Scientist: What surface does this minibinder cover on its target, a TIR domain-containing protein from Pseudomonadota? These are the sequences.

Target: MSEPTRAMIESRTDFQNAVRGAFAEAALVGCREIWLVDDDFADWPLGERAVVDDLTHWASAHRSLNVVARSFDAIARHHARWVNWRRQFSHVVHCRSNSDLEAGQMPTILLVPGLLSVRLHDRVHYRGVATRERADEVQWREEIDAVLQRSEEAFPATSLGL

Starting binder: SEQEDRVLRALARLARWFARTFLEESDDDDDDDDDDDEDDEEERRRARERAMQLFLFFLSTILERLERARSQ

Here is the predicted structure of the unmutated complex.
């Protein structure tokens, strides 16, 4: 049985399962950084209990979850469990927005350096790949870096506990 | 061991994820094709193959972690 280093994504279900699997693996194996980039995350399984449980197990003071979007409105409306989790882990989670890009120009990437990445080249039809190849990781880190150049801190934790 | 238990629980979630996805994809995808049963079967086969490849993509790492946990 061959061990795939790439798995094709061609449906919404494929994409969501790739994201679920990535969080499960990251929690099991451990990693220093997770990067999530998408226009709005509306169709990501971020609010699912299993995903939030994996993120809770993964989180530590020396790790970072970096979330970059054009807008956090969909996250706030649809992923309540993740939003509540994020408030408790605000030193681990770093949210940024990029309003310079048009809808559709924002890449869709989940990147775990040294472990795996997931990318859609066609967000509308959910076509993309899950991959462990370093060449893919390098290329998609460059895409993320380009988005970050014009991004700013966003989605602040709502209370200071004063 | 607690490490072995964590790996086994992750494997169980993947197995349930694969089983559900595999069955759901084959149930849903092609109910509205107008015509050819061969085209419907081919699309279902491709969806099942993608689900299998994605499952195997994660399974290899999880099995490696299980083996490591058992050897320690």
């Amino acid at each position: 049985m061959s061990e795939p280093t790439r798995a094709m994504i061609e449906s919404r279900t494929d994409f969501q399962n790739a994201v679920r699997g990535a969080f499960a693996e990251a929690a099991l194996v451990g990693c220093r950084e997770i990067w999530l980039v998408d226009d709005d995350f509306a169709d990501w399984p971020l609010g699912e209990r299993a995903v939030v449980d994996d993120l809770t197990h993964w989180a530590s003071a020396h790790r970072s979850l970096n979330v970059v979007a054009r807008s956090f409105d969909a996250i706030a409306r649809h992923h309540a469990r993740w939003v509540n989790w994020r408030r408790q882990f605000s030193h681990v989670v770093h949210c940024r927005s990029n309003s310079d890009l048009e809808a559709g120009q924002m890449p869709t990437i989940l990147l775990v350096p040294g472990l795996l990445s997931v990318r859609l080249h066609d967000r509308v039809h959910y076509r993309g790949v899950a991959t462990r190849e370093r060449a893919d990781e390098v290329q998609w880190r460059e895409e993320i870096d380009a988005v970050l150049q014009r991004s700013e801190e966003a989605f602040p934790a709502t209370s200071l506990g004063l | 061991s607690e490490q072995e238990d964590r790996v086994l629980r992750a494997l169980a979630r993947l197995a349930r994820w694969f089983a559900r996805t595999f069955l759901e994809e084959s149930d849903d995808d092609d109910d509205d094709d107008d015509d050819d049963d061969e085209d419907d079967e081919e699309e279902r086969r491709r969806a099942r193959e993608r689900a299998m490849q994605l499952f195997l993509f994660f399974l290899s790492t999880i099995l490696e972690r299980l083996e490591r946990a058992r050897s320690q």

Colleague: Its two helices lie over a helical stretch of the target, from Asp14 to Val29, and over neighboring strands and loops that include Pro4, Ala7, Ala130 and Arg132. The surface mixes small and nonpolar side chains with charges such as Glu3, Glu25 and Asp54. All structures and binding changes here are computed, not measured.

Scientist: With the starting design as our baseline, take Arg6→Glu + Ile62→Glu. Binder Arg6 rests against target His57, and Ile62 against target Leu28. Does this variant strengthen, weaken or preserve binding?

Colleague: Weakens it greatly, by this estimate. Glu6 only grazes Leu28. Glu62 still meets Leu28 but sits close to the target's Glu25. Repulsion between like charges is a plausible cause, though either substitution could contribute.

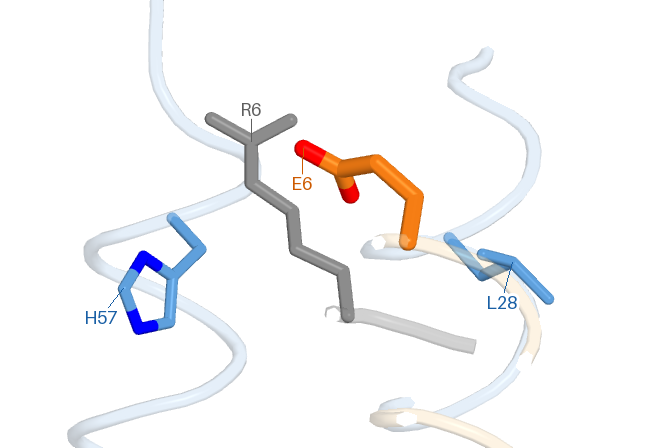
Binder Arg6→Glu near target Leu28 and His57, with the old side chain gray, the new one orange and target residues blue. In every panel, a dashed line is a polar contact in that particular model; some don't hold up in repeat predictions, and the text doesn't count them.

Scientist: Binder Phe58 lies over target Ala18, Gly21, Ala22 and Glu25. Is Phe58→Met bad news for binding?

Colleague: Yes, the prediction is very bad news. Methionine keeps Ala18 and Gly21 but loses Ala22 and Glu25. Glycine and alanine leave a shallow patch on a helix, which a broad ring probably covers better than a narrow chain.

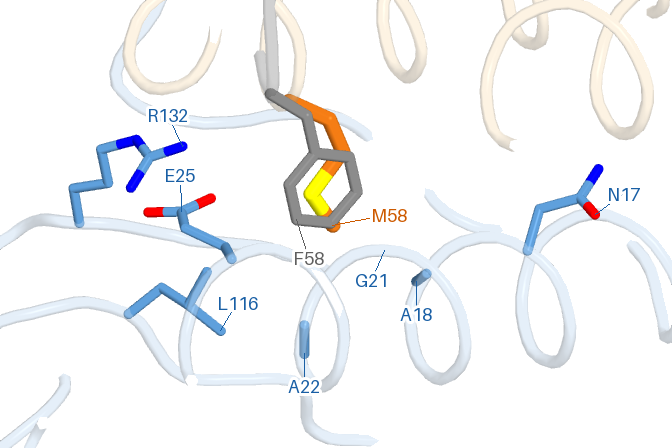
Binder Phe58→Met with target Ala18, Gly21, Ala22 and Glu25.

Scientist: Binder Val7 touches target Leu28. Phe57 spreads over target Pro4 through Ala7, Leu116 and Ala130 through Arg132, with a backbone hydrogen bond to Arg132. If we make Val7→Ile + Phe57→Gln, do we lose affinity?

Colleague: Yes, predicted affinity falls. Ile7 hardly reaches Leu28, and Gln57 is left with Pro4 and a hydrogen bond to Arg132. A polar amide may suit this partly nonpolar site poorly, but the two effects aren't separated.

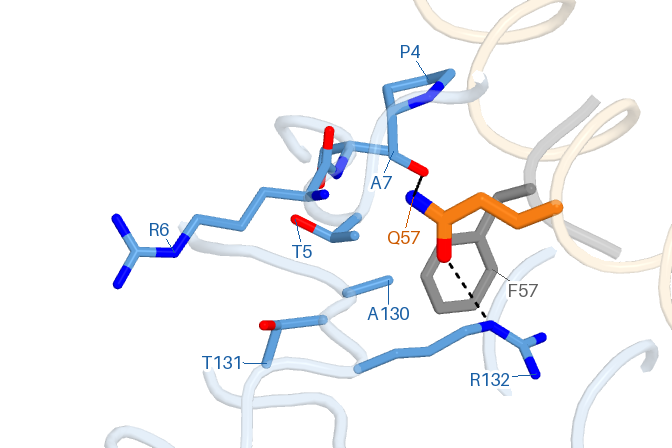
Binder Phe57→Gln with target Pro4, Ala7, Ala130 and Arg132.

Scientist: Binder Leu56 leans on target Pro4. What is your best estimate for Leu56→Ala?

Colleague: Binding is roughly preserved in the model, and the baseline stays. Alanine only brushes Pro4, so that contact seems to contribute little.

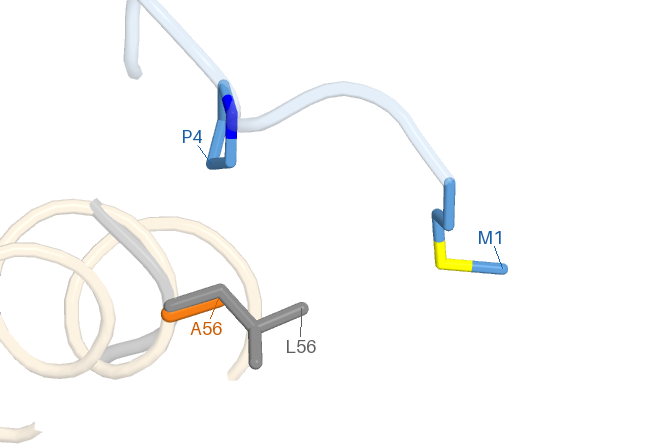
Binder Leu56→Ala with target Met1 and Pro4.

Scientist: Binder Leu54 sits against target Ala7, Asn17 and Ala18, and Phe57 has its broad contact from Pro4 to Arg132. Is Leu54→Tyr + Phe57→Asn bad news?

Colleague: Yes, predicted binding is far weaker. The model can't place this variant reliably, so there are no new contacts to read. Tyrosine might crowd its site, or asparagine might leave nonpolar surface uncovered.

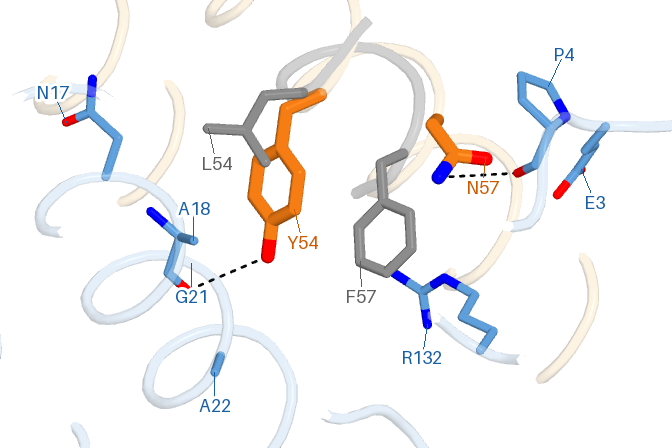
Binder Leu54→Tyr + Phe57→Asn with target Pro4, Asn17, Ala18 and Arg132.

Scientist: Binder Thr61 touches target Glu25, beside Phe57's site at Arg132. Does Phe57→Trp + Thr61→Phe cost affinity?

Colleague: Yes, it is expected to fall. Trp57 hydrogen-bonds to the backbone of target Pro4 and retains much of the packing, while Phe61 meets Glu25, Leu115 and Arg132. However, the backbone bond to Arg132 goes, and binder Phe58 loses Glu25. The added bulk may disturb the fit.

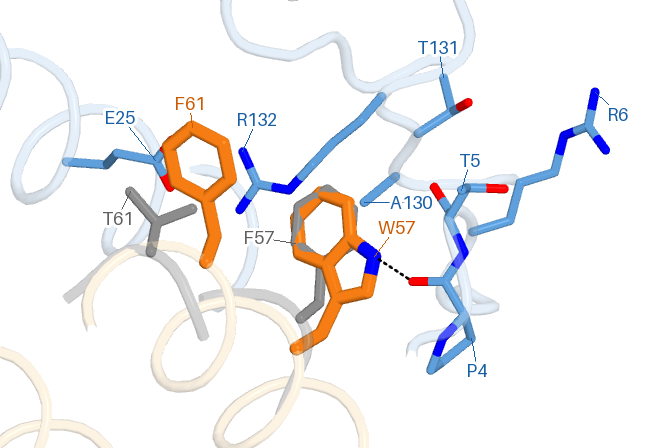
Binder Phe57→Trp + Thr61→Phe with target Pro4, Glu25, Ala130 and Arg132.

Scientist: Binder Ser60 hydrogen-bonds to target Glu3, and Arg65 rests on target Val29. Does Ser60→Pro + Arg65→His strengthen, weaken or preserve binding?

Colleague: Preserves it, by this estimate, so the baseline is unchanged. Pro60 scarcely touches Glu3, while His65 keeps Val29 and hydrogen-bonds to the backbone of Leu28. These positions may be tolerant, even though proline usually strains a helix, or a loss and a gain may cancel.

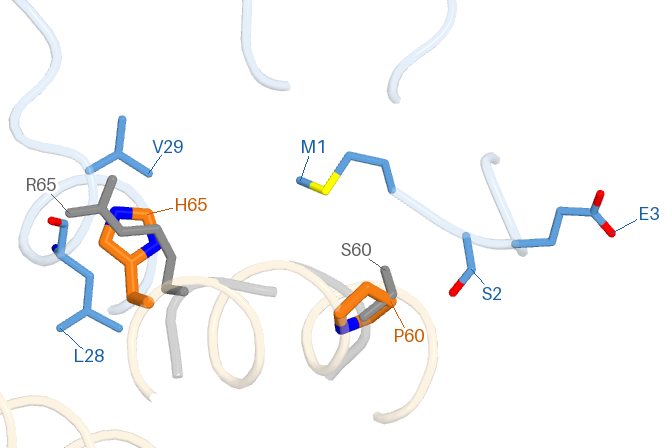
Binder Ser60→Pro + Arg65→His with target Glu3, Leu28 and Val29.

Scientist: Is Phe57→Met bad news, given the ring's reach across target Pro4 through Ala7, Leu116 and Ala130 through Arg132?

Colleague: No, the prediction is good news, and this becomes the baseline. Met57 packs against just Ala130 and Arg132, keeping the backbone hydrogen bond. On the binder's first helix, Trp17 gains target Ala24 and Phe18 gains target Asn17. A flexible nonpolar chain may let both helices settle better, despite touching less itself.

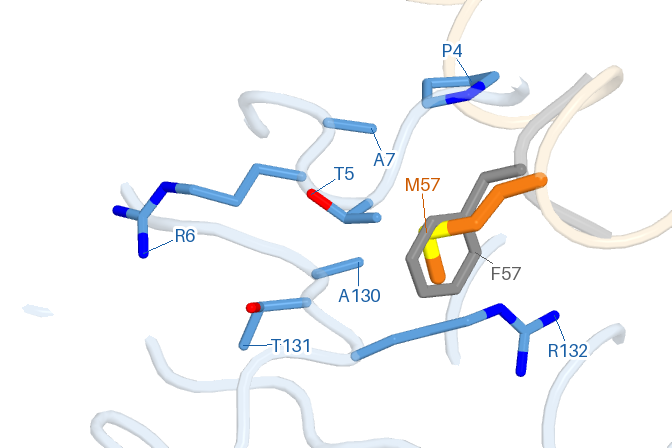
Binder Phe57→Met with target Pro4, Ala7, Ala130 and Arg132.

Scientist: In this baseline, binder Phe58 still covers target Ala18, Gly21, Ala22 and Glu25, and Arg65 touches Leu28 and Val29. With Phe58→His + Arg65→His, do we lose affinity?

Colleague: Yes, computed affinity falls sharply. His58 keeps Gly21 and hydrogen-bonds to Glu25 but loses both alanines. His65 keeps its neighbors and again bonds to Leu28's backbone. Since His65 appears in a tolerated variant, I suspect the smaller, more polar ring at 58.

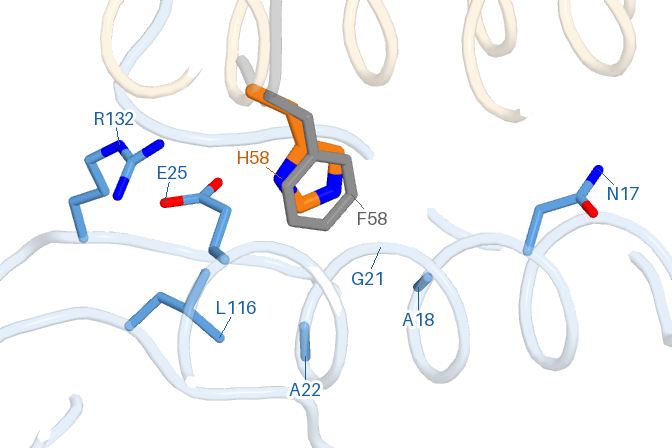
Binder Phe58→His with target Ala18, Gly21, Ala22 and Glu25.

Scientist: Binder Arg6 now hydrogen-bonds to target His57 and the backbone of Ala27, while binder Met57 lies against Ala130 and Arg132. What do you estimate for Arg6→Glu + Met57→His?

Colleague: Much weaker predicted binding, with no dependable placement on the target. Glutamate can't donate arginine's hydrogen bonds, and histidine is stiffer and more polar than methionine. Either could be responsible.

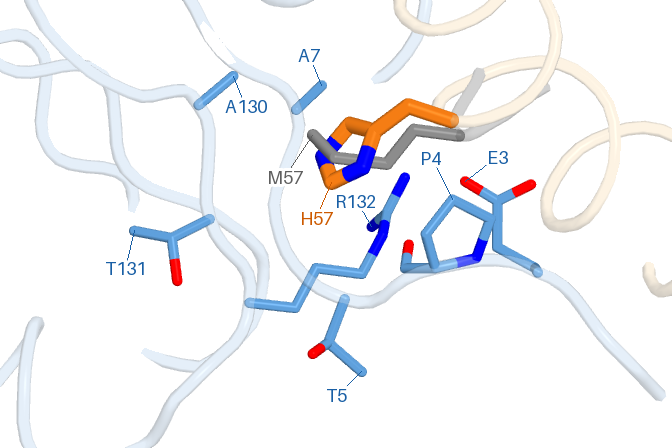
Binder Met57→His with target Pro4, Ala7, Ala130 and Arg132.

Scientist: Binder Ala10 touches target Leu28, and Leu54 meets Ala7, Asn17 and Ala18. Is Ala10→Arg + Leu54→Asn bad news?

Colleague: Yes, very bad news in the model, which leaves the binder's position uncertain. Both substitutions put polar groups against nonpolar surface, but there are no contacts to confirm that explanation.

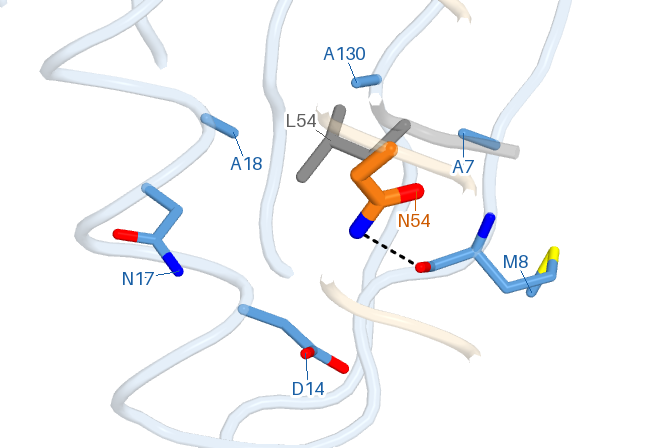
Binder Leu54→Asn with target Ala7, Asn17 and Ala18.

Scientist: Binder Leu56 touches target Pro4, and Phe58 covers the patch around Gly21. Does affinity drop with Leu56→Met + Phe58→Thr?

Colleague: Yes, the predicted drop is large. Met56 keeps Pro4, but Thr58 only skims Gly21, Glu25 and Arg132. As position 56 tolerates alanine, the likelier cause is that threonine is too short to cover the patch.

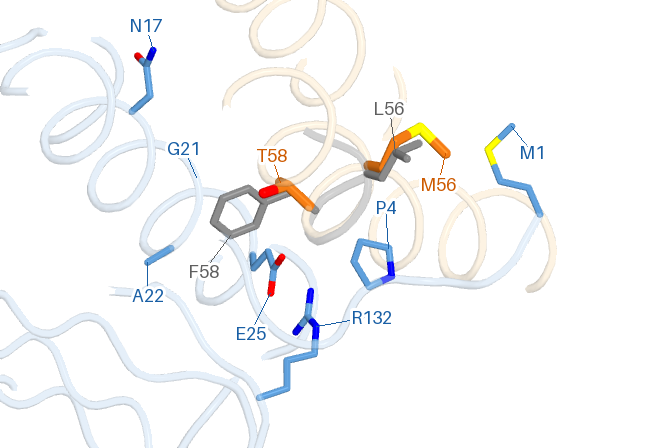
Binder Leu56→Met + Phe58→Thr with target Pro4, Gly21, Glu25 and Arg132.

Scientist: Binder Arg13 forms a salt bridge with target Asp54, and Glu64 has no lasting target contact. Does Arg13→Lys + Glu64→Lys strengthen, weaken or preserve binding?

Colleague: Strengthens it, by this estimate, and both substitutions join the baseline. Lys13 keeps the bridge to Asp54, and Lys64 forms one with target Glu3. Binder Gln53 also gains target Ala7, while Trp17 shifts its packing from target Arg20 and Ala24 to Asn17. Turning a negative charge positive near Glu3 is an appealing explanation, but neither lysine is tested alone.

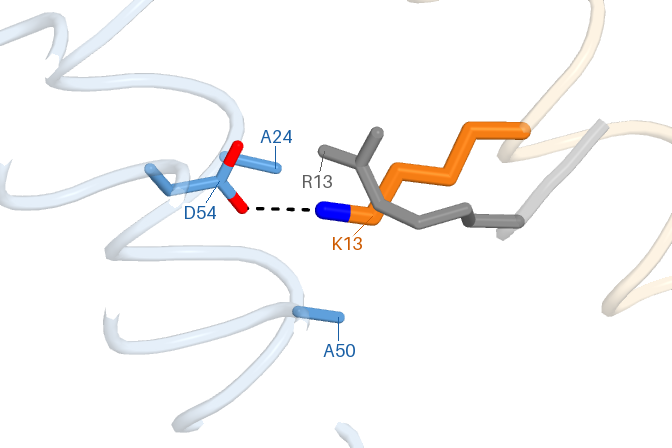
Binder Arg13→Lys with target Ala24, Ala50 and Asp54.

Scientist: Binder Met57 still sits against target Ala130 and Arg132. Is Met57→Trp bad news?

Colleague: Yes, predicted binding is much weaker. Tryptophan keeps those contacts, adds Thr5 through Ala7, Leu116 and Thr131, and hydrogen-bonds to Thr5's backbone. Yet binder Gln53 and Leu54 lose target Ala7, and Arg50 loses target Met8. The large ring probably makes its contacts at its neighbors' expense.

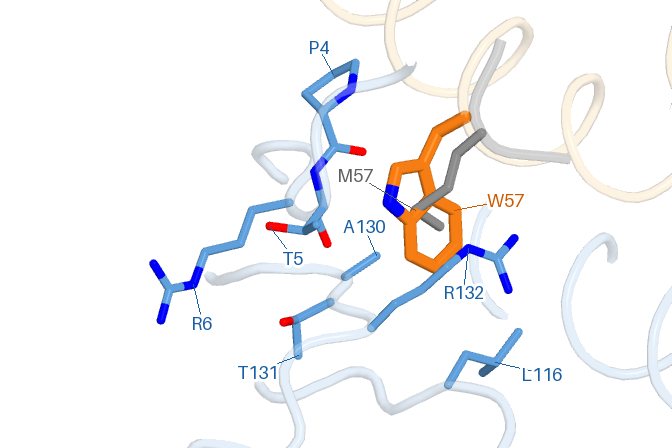
Binder Met57→Trp with target Thr5, Leu116, Ala130 and Arg132.

Scientist: Binder Leu54 meets target Ala7, Asn17 and Ala18, and Phe58 now covers Gly21, Ala22, Glu25 and Leu116. If we make Leu54→Ile + Phe58→Asp, do we lose affinity?

Colleague: Yes, a great deal in the prediction, and no reliable bound arrangement emerges. Aspartate removes the ring and would bring negative charge near Glu25. Isoleucine's different branching could matter too, but this pair can't tell us.

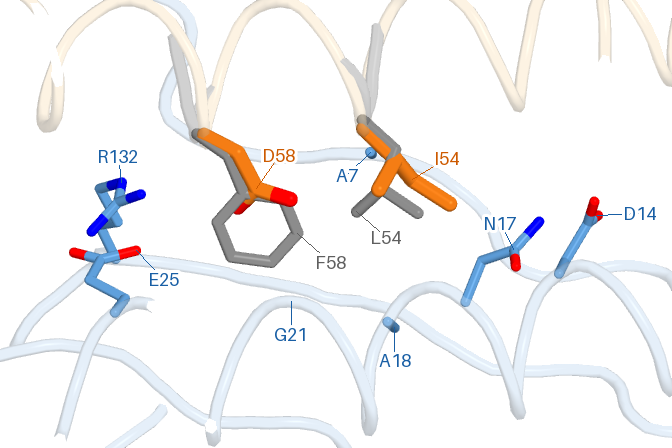
Binder Leu54→Ile + Phe58→Asp with target Ala7, Ala18, Gly21 and Glu25.

Scientist: What is your estimate for Leu54→His alone, at that same site between target Ala7, Asn17 and Ala18?

Colleague: Modelled binding weakens. His54 keeps Ala7 and hydrogen-bonds to the backbone of target Met8, but leaves Asn17 and Ala18. Binder Met57 gains some packing, while Phe58 loses Gly21 and Ala22. Leucine seems better shaped to hold this stretch against the target's helix.

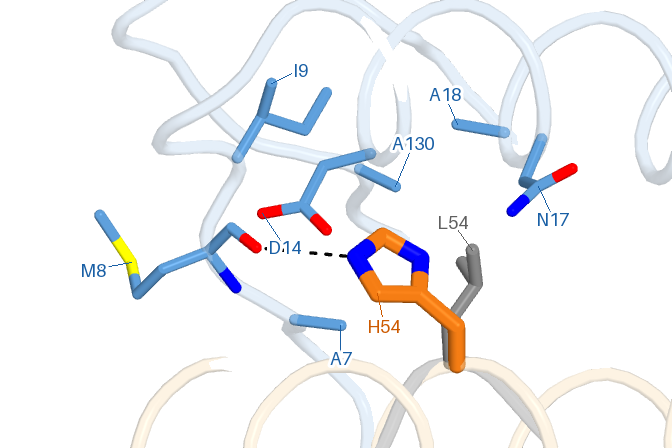
Binder Leu54→His with target Ala7, Met8, Asn17 and Ala18.

Scientist: Binder Thr21 has no persistent target contact in this baseline, and Met57 touches Ala130 and Arg132. Is Thr21→Gly + Met57→Trp bad news?

Colleague: Yes, the expected loss is large. Gly21 of the binder only grazes target Thr13. Trp57 again reaches Thr5, Ala7 and Leu116, and binder Arg50 again loses target Met8. Glycine may loosen the helix, but tryptophan alone gives a large predicted loss and could explain this one.

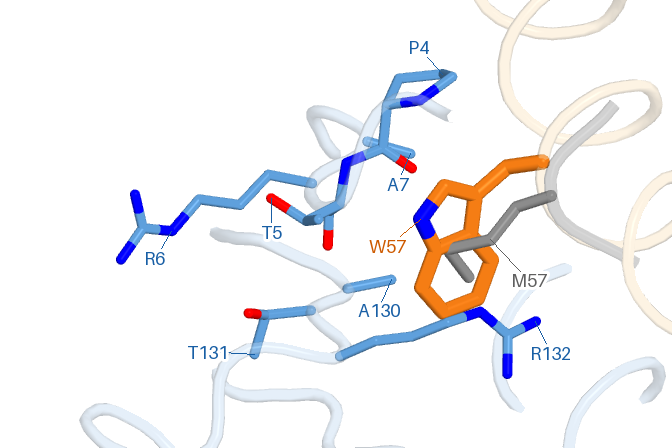
Binder Met57→Trp with target Thr5, Ala7, Ala130 and Arg132.

Scientist: Which design is best overall?

Colleague: The one carrying Arg13→Lys + Phe57→Met + Glu64→Lys. It is predicted to bind better than the start, and its modelled interface is confident.

Final binder: SEQEDRVLRALAKLARWFARTFLEESDDDDDDDDDDDEDDEEERRRARERAMQLFLMFLSTILKRLERARSQ

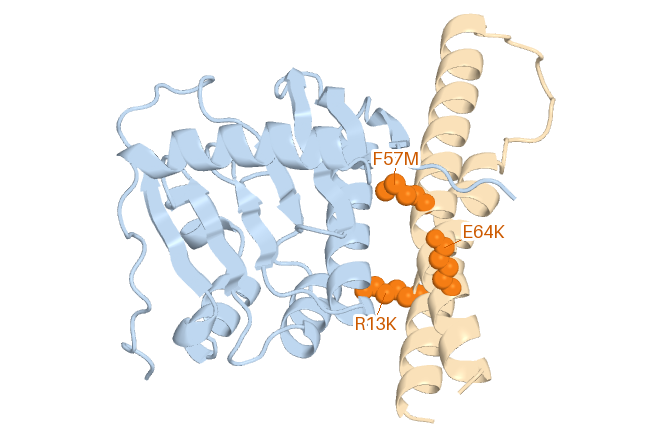
The final complex, with the target pale blue, the binder pale orange and side chains that differ from the start as orange spheres.

Scientist: So what does this target want from a binder?

Colleague: The predictions favor a nonpolar core on the binder's second helix: Leu54 against target Ala7, Asn17 and Ala18, the ring of Phe58 over Gly21 and Ala22, and flexible Met57 against Ala130 and Arg132. Each outperforms the single substitutions compared with it.

Around that core, the favored design meets target acids with positive charges: Lys13 at Asp54, Lys64 at Glu3, and Arg50 at Glu10 and Asp14, though their separate contributions are unknown. Binder position 56 appears forgiving, as may 60 and 65.

The predictions argue against tryptophan at 57 and against replacing the ring at 58. With less certainty, since the evidence comes mostly from paired substitutions, they also disfavor polar side chains in the core, glutamate at binder position 6, and negative charge near target Glu25. Extra contacts at one position are a poor guide when they come at the cost of its neighbors' packing.